Engineer: The target is the CUB domain of the Drosophila melanogaster cubilin homolog: CGGKLVYPYRAIDFAEQYKNNVECIWEVEATMGYHIGLTFQGRFYIEDSPGCTKDYLLVQQRNETTGNWTDLQRICGRVAPEMINTTSPYLRLIFRSDGDVVADGFLAKFERN

The starting minibinder is: GPSPDDYIFGVGDQPFVFSEDSDIDALLDAMERAVEESDVDLEEYLADLDDFIRRQAGEDQSSSYSRRLLRFLRRLRRRLRRLLRRRRQ

This is the structural model for those sequences.
């Protein structure tokens, strides 16, 4: 799981039923001068917990100048968030599951804007 | 499935994985055929590919993996440019 998605490839279809104790890292890179809109469509379920401290999807972006990754949103539960927009062409998704309860995962789509 | 170090390219919704042990010739053939069979905007696809090649060429090329990736990308670009010329004729 994971990998470096090179635009124009712009979809992640993760799991249907994810496994325990996994970490998947996806990096998405758009054309220079653009930024990325992340949406979720259809399947979305990650084990819910207070503060998403068990299973989660962490969405980050990279500052073009410094190269530092910063958090945009940490997500779990059954309700997909609204569109998440970056201010750079670099987006990272980190999925982590703990040792119990598994769920469905997600279908993510990306658009250049 | 792919690992964090793999590169994932696409033609429409169809993914193609470049990894350390990829057969470059087979991958090029598969991707070119996918482009031929698809309705992707080849001019736009090539523009995006050119941009990625430019950025990749500016990265550290000390590893064989990085050099193989750049060679693969340039070969893909050459094939798709030829395909674009054939479509225009």
């Amino acid at each position: 799981c994971g990998g470096k998605l090179v635009y124009p490839y712009r979809a992640i279809d993760f799991a249907e039923q994810y496994k325990n104790n996994v970490e998947c890292i996806w990096e998405v890179e758009a054309t220079m001068g653009y930024h990325i809109g992340l949406t979720f469509q259809g399947r979305f379920y990650i084990e819910d917990s207070p503060g998403c401290t068990k299973d989660y999807l962490l969405v980050q972006q990279r500052n073009e100048t410094t190269g530092n990754w910063t958090d945009l949103q940490r997500i779990c539960g059954r309700v997909a968030p609204e569109m998440i927009n970056t201010t750079s062409p670099y987006l990272r998704l980190i999925f982590r599951s703990d040792g119990d309860v598994v769920a469905d995962g997600f279908l993510a789509k990306f658009e250049r804007n | 499935g792919p690992s964090p170090d793999d590169y994932i390219f696409g033609v429409g919704d169809q993914p193609f994985v470049f990894s350390e042990d990829s057969d470059i010739d087979a991958l090029l053939d598969a991707m070119e055929r996918a482009v031929e069979e698809s309705d992707v905007d080849l001019e736009e696809y090539l523009a995006d590919l050119d941009d990625f090649i430019r950025r990749q060429a500016g990265e550290d090329q000390s590893s064989s993996y990085s050099r193989r990736l750049l060679r693969f990308l340039r070969r893909l670009r050459r094939r798709l440019r030829r395909l674009l010329r054939r479509r225009r004729q």

Analyst: All structures and binding outcomes here are computed predictions, not laboratory measurements.

Engineer: Does the binder swap R55Y give stronger binding than the starting design, our baseline?

Analyst: No, predicted binding weakens. R55, on the binder's second helix, lies against target E29 and M32, forming a salt bridge with E29 and a hydrogen bond to the backbone of target A30. Tyrosine keeps only the packing against E29, and links to target R112 and T31 also go. The site appears to favor arginine's charge and reach.

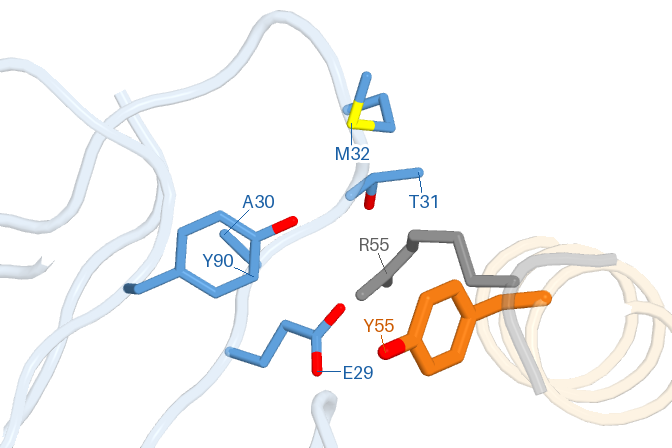
R55Y near target E29, A30 and M32, with the old side chain gray, the new one orange and target residues blue. Here and below, any dashes link polar atoms that lie close in one sampled model; the text counts only contacts that most of the models share.

Engineer: Does Y45N push affinity up or down?

Analyst: Neither direction, the prediction suggests, so the baseline stays. Y45, on the second helix, rests against target P8, which the smaller asparagine hardly reaches. That contact seems to contribute little.

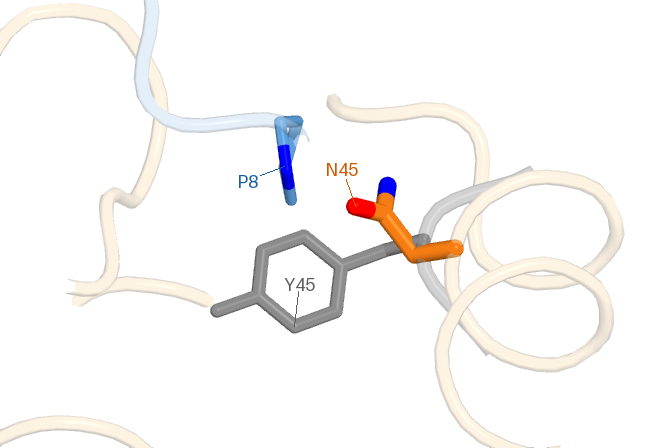
Y45N beside target P8.

Engineer: Is the F9Y+P15K mutant a stronger binder?

Analyst: No, it's predicted to be weaker. Position 9, on the binder's first strand, still contacts target V6, and position 15, on its second, still contacts target Y9. These contacts don't explain the decline, and neither swap can be singled out.

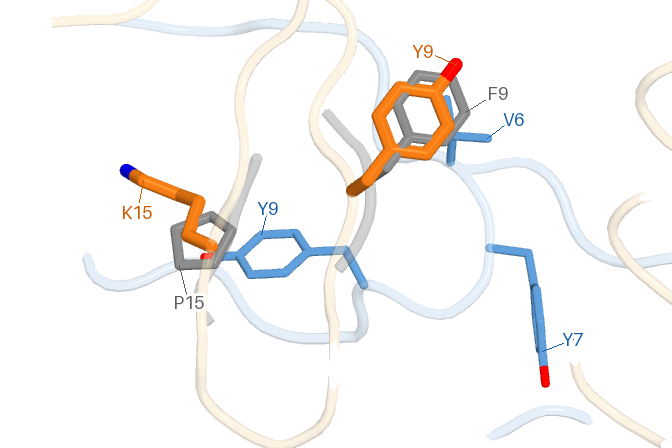
F9Y+P15K with target V6, Y7 and Y9.

Engineer: Judge G10L: does binding drop?

Analyst: Yes, modelled binding drops sharply. G10, on the first strand, only grazes target P8 and Y9. Leucine presses against target Y9 and R10, while binder P15 loses its contact with that tyrosine. A bulky side chain may crowd this spot, or the backbone may need glycine's flexibility.

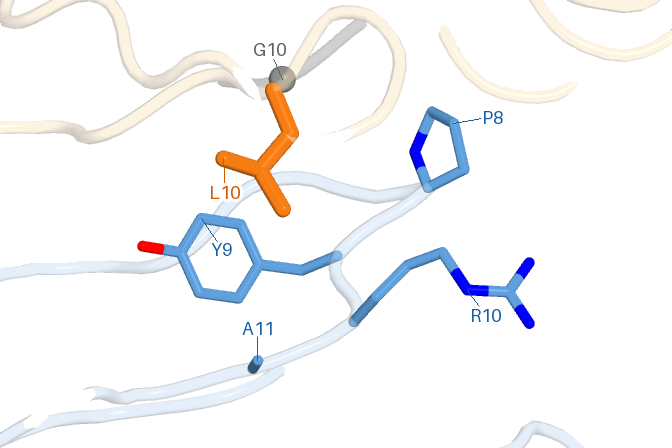
G10L among target P8, Y9, R10 and A11.

Engineer: Does D6E bring stronger binding than the baseline?

Analyst: No, computed binding weakens. Either residue at this loop position makes a backbone hydrogen bond with target K4. Glutamate keeps the charge and adds one carbon, and the contacts leave the loss unexplained.

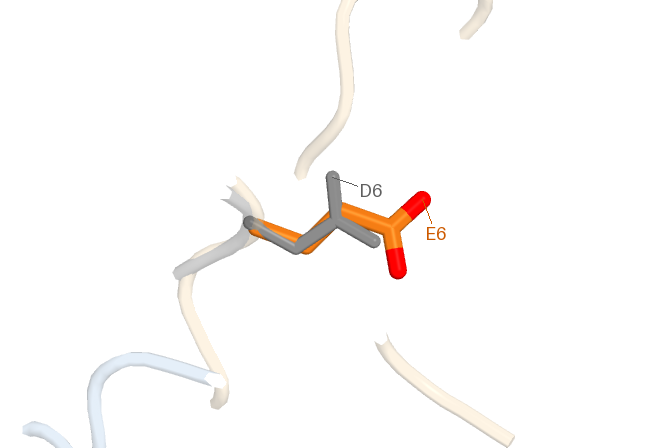
D6E on the binder, with no target residue close enough to draw.

Engineer: Which way does G10V+R55F move affinity?

Analyst: Far down, in the prediction. No reliable bound arrangement emerges, so the new contacts are unknown. Valine adds bulk where glycine sits near target P8 and Y9, and phenylalanine cannot replace arginine's salt bridge to target E29. Either or both could be responsible.

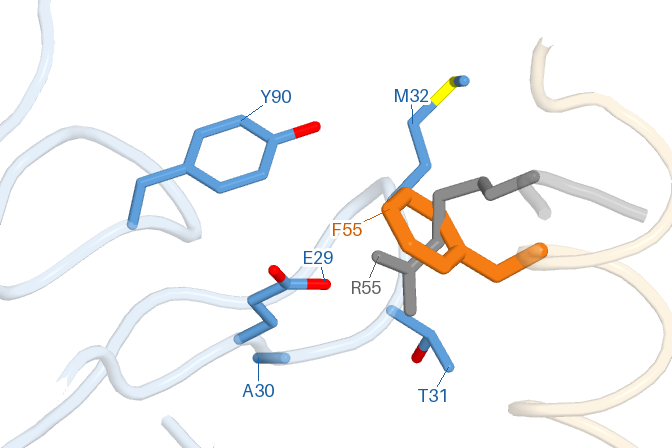
R55F near target E29, A30 and M32.

Engineer: Is the binder's Y7L mutant any stronger?

Analyst: No, it's expected to bind far more weakly. Binder Y7, on the first strand, lies against target K4, whereas the leucine mutant cannot be placed on the target with confidence. A flat ring may suit lysine's long hydrocarbon stem better than a branched side chain does.

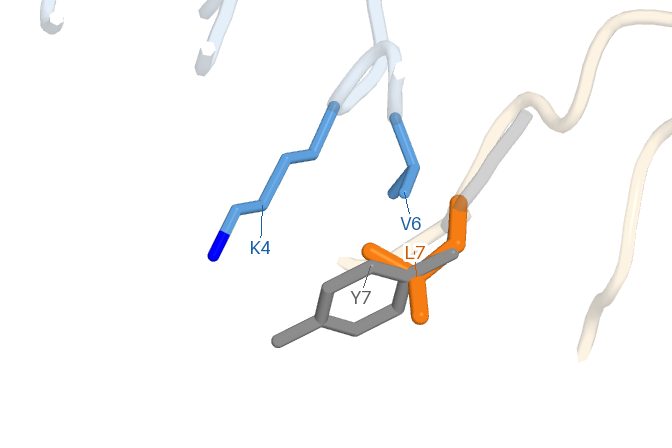
Y7L beside target K4 and V6.

Engineer: Take Y7I+F52V: does binding fall?

Analyst: Yes, predicted binding falls steeply, and the complex is again too uncertain to read. The binder gives up two rings: Y7 against target K4, and F52, on the second helix, against target V6. This fits an aromatic preference at position 7, though the effects of the swaps can't be separated.

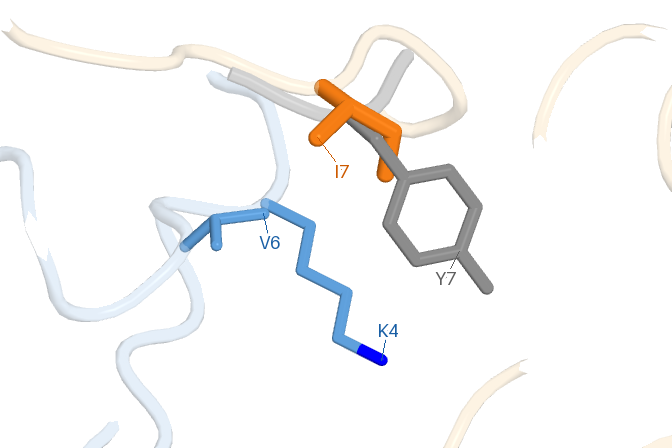
Y7I beside target K4 and V6.

Engineer: Does G10A+R55Y strengthen binding over the baseline?

Analyst: No, modelled binding weakens. Alanine makes fuller contact with target Y9 than glycine does, but tyrosine again forfeits the salt bridge to target E29 and the contacts with A30 and M32. R55Y is unfavorable alone, so alanine's own effect is unclear.

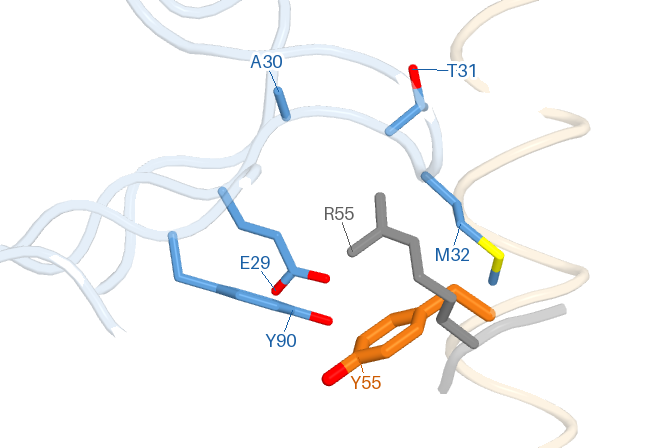
R55Y with target E29, A30, T31 and M32.

Engineer: In your opinion, does P4R push affinity up or down?

Analyst: Up, by prediction, and this mutant becomes the baseline. Proline, in the binder's opening loop, only skims the target's first four residues and I25. Arginine settles against I25, and binder S3 gains a backbone hydrogen bond with target G3. The added packing, perhaps helped by a freer backbone, seems to outweigh having the positive charge of target R92 nearby.

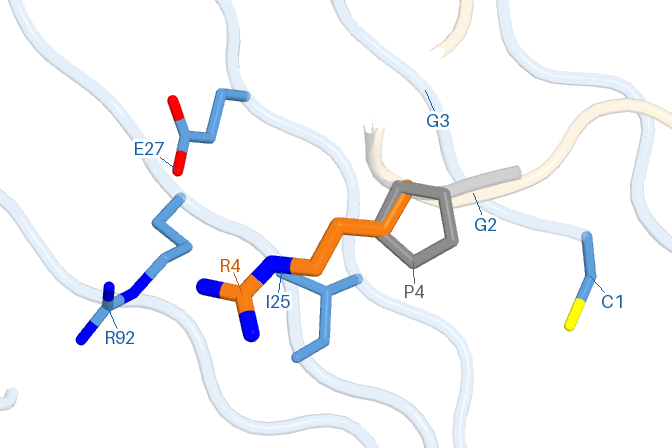
P4R near target G3, I25, E27 and R92.

Engineer: Does adding P2A make a stronger binder?

Analyst: No, it's predicted to bind about as well, so P2 stays. Both residues make the same backbone hydrogen bond from the opening loop to target C1, which suggests the proline ring matters little.

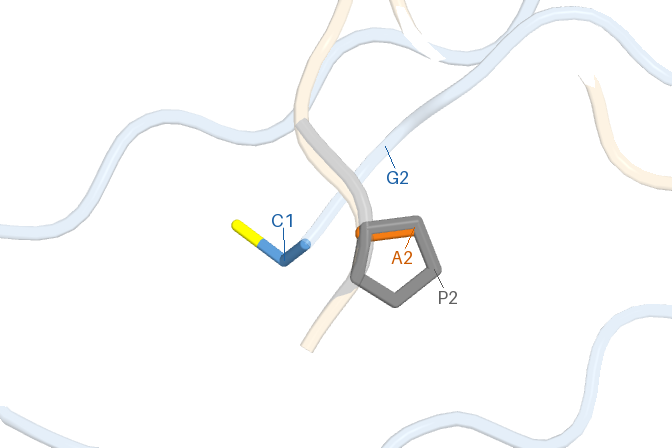
P2A beside target C1 and G2.

Engineer: Judge Y7F on the binder: does binding drop?

Analyst: No, computed binding climbs, and Y7F joins P4R in the baseline. The tyrosine now contacts target K4 and V6, while phenylalanine keeps only K4, so added contact doesn't explain the gain. Together with Y7L, this suggests the position favors a ring and does better without the hydroxyl.

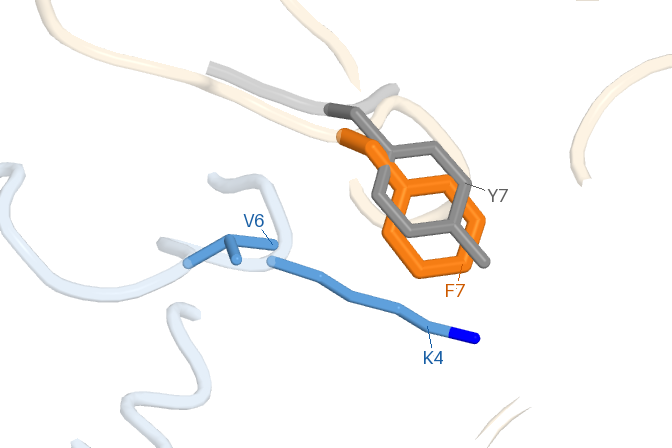
Y7F beside target K4 and V6.

Engineer: Does S3K+Q56R bring stronger binding than that baseline?

Analyst: Yes, stronger binding is predicted, and both swaps carry forward. Q56, on the second helix, has no lasting target contact, whereas arginine forms a salt bridge with target E29 alongside binder R55. Lysine at loop position 3 loses the backbone bond to target G3 and only brushes the target. Elsewhere, binder D51 gains packing with target M32, and binder P15 loses target Y9. The new salt bridge is a plausible cause, but neither swap appears alone.

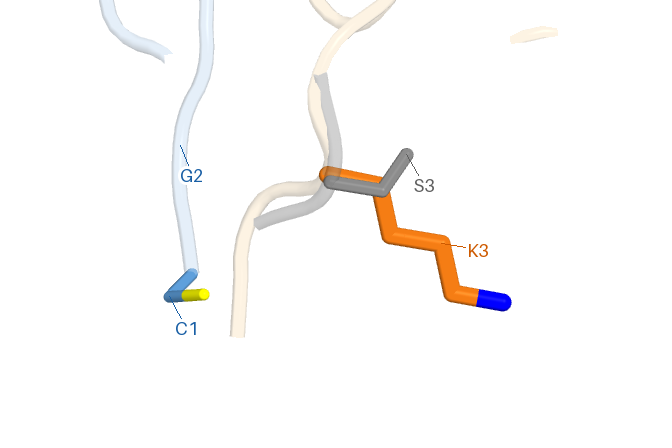
S3K near target C1 and G2.

Engineer: Does R4D send affinity up or down?

Analyst: Down, as modelled. The short aspartate gives up arginine's packing against target I25. An acid might look a better match for target R92, but no salt bridge forms, so reaching I25 appears to matter more than removing the like charge.

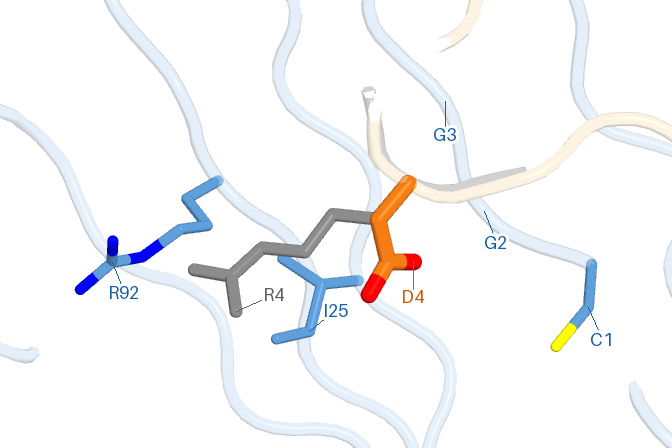
R4D near target G3, I25 and R92.

Engineer: Is R4E+I8R a stronger binder?

Analyst: No, it's predicted to be much weaker. Glutamate loses target I25. On the first strand, arginine keeps I8's backbone bonds to target K4 and V6 and its contact with L5, and adds target G3 and Y9. Some packing appears elsewhere too, but binder P2 and D6 lose their backbone bonds to target C1 and K4. The opening loop may be loosening, or a charge may sit poorly against the nonpolar L5; each swap's share is unknown.

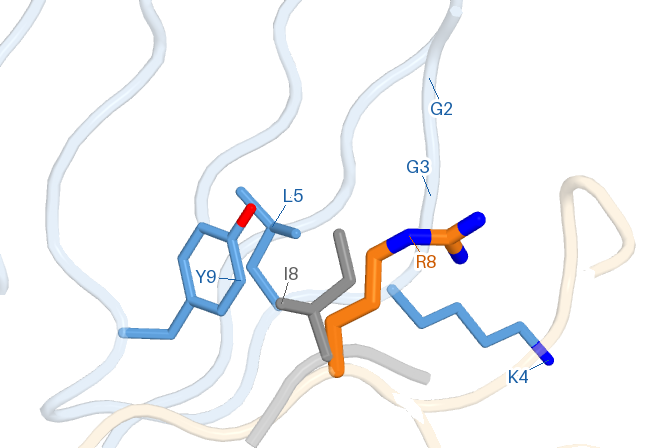
I8R among target G3, K4, L5 and Y9.

Engineer: Consider R33E: does binding decline?

Analyst: No, predicted binding holds steady, and the baseline stands. Position 33 is on the binder's first helix, where neither residue keeps contact with the target, which probably explains why reversing the charge matters so little.

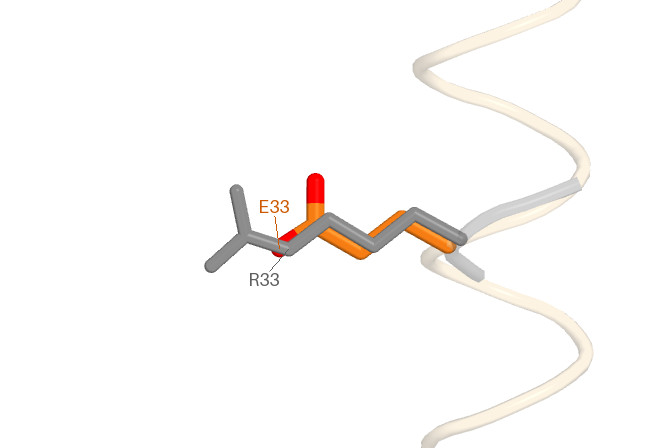
R33E on the binder, with no target residue near enough to show.

Engineer: Does R4H+I8V improve binding over the baseline?

Analyst: No, computed binding weakens. Histidine still meets target I25, without the like charge beside R92. Valine retains the backbone bonds and the contact with target L5, and adds target Y9. However, a baseline salt bridge between D13, in a binder loop, and target R10 disappears. That may contribute, though it can't be assigned to either swap.

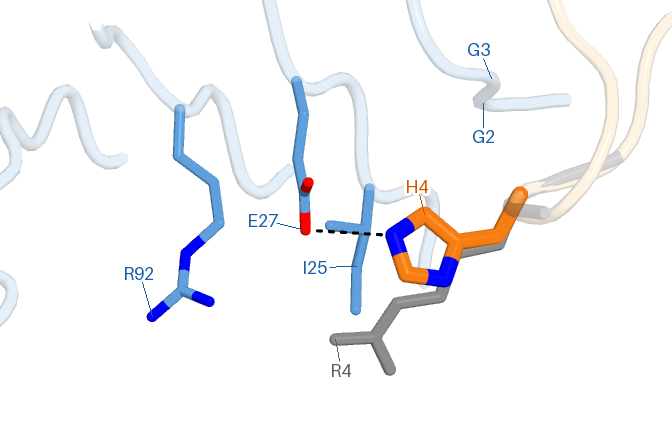
R4H near target I25, E27 and R92.

Engineer: And does V35F move affinity up or down?

Analyst: Neither, it seems from the prediction, so V35 stays. Neither side chain engages the target from this spot on the first helix. Elsewhere, binder I8 and P15 gain packing with target G3 and Y9, while binder D13 loses its salt bridge and D51 its packing with target M32. These shifts may offset one another.

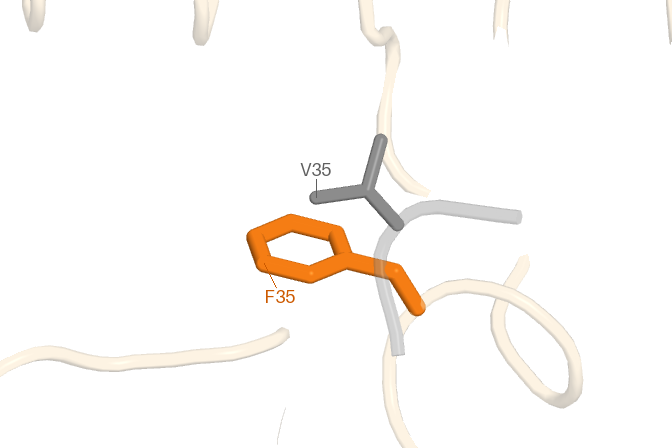
V35F on the binder, with no target residue close enough to draw.

Engineer: Which design is best overall?

Analyst: The one carrying S3K+P4R+Y7F+Q56R, which has a confidently modelled interface and is predicted to bind far better than the start: GPKRDDFIFGVGDQPFVFSEDSDIDALLDAMERAVEESDVDLEEYLADLDDFIRRRAGEDQSSSYSRRLLRFLRRLRRRLRRLLRRRRQ

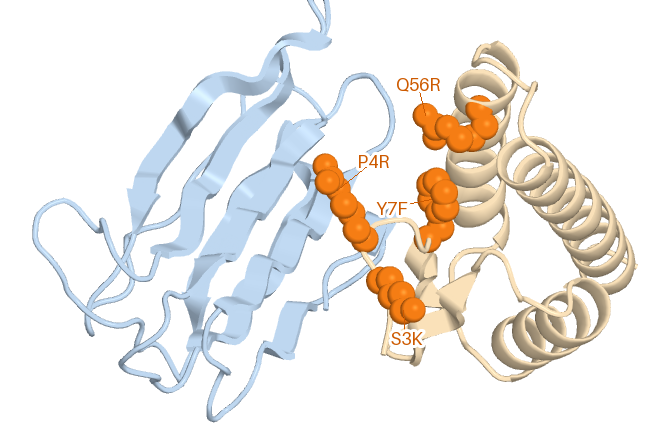
The final complex, with the target pale blue, the binder pale orange and side chains that differ from the start as orange spheres.

Engineer: What does this target want from a binder?

Analyst: The predictions favor backbone pairing with the start of the target chain, through binder positions 2, 6 and 8 to target C1, K4 and V6. Along that stretch of the binder, they prefer arginine at 4 reaching target I25, aspartate at 6, phenylalanine at 7 against target K4, and glycine at 10. The binder's nonpolar I8 and F9 cover target L5 and V6, though neither is varied alone.

On the second helix, they favor positive charge facing target E29, from R55 and probably R56. Binder E44 and D48 pair with target R112, D51 meets target T31 and M32, and F52 covers target V6, although their individual contributions remain open.

They argue against leucine at binder position 7, bulk at 10, an acid at 4 and an aromatic at 55, while positions 2, 33, 35 and 45 tolerate the swaps tried.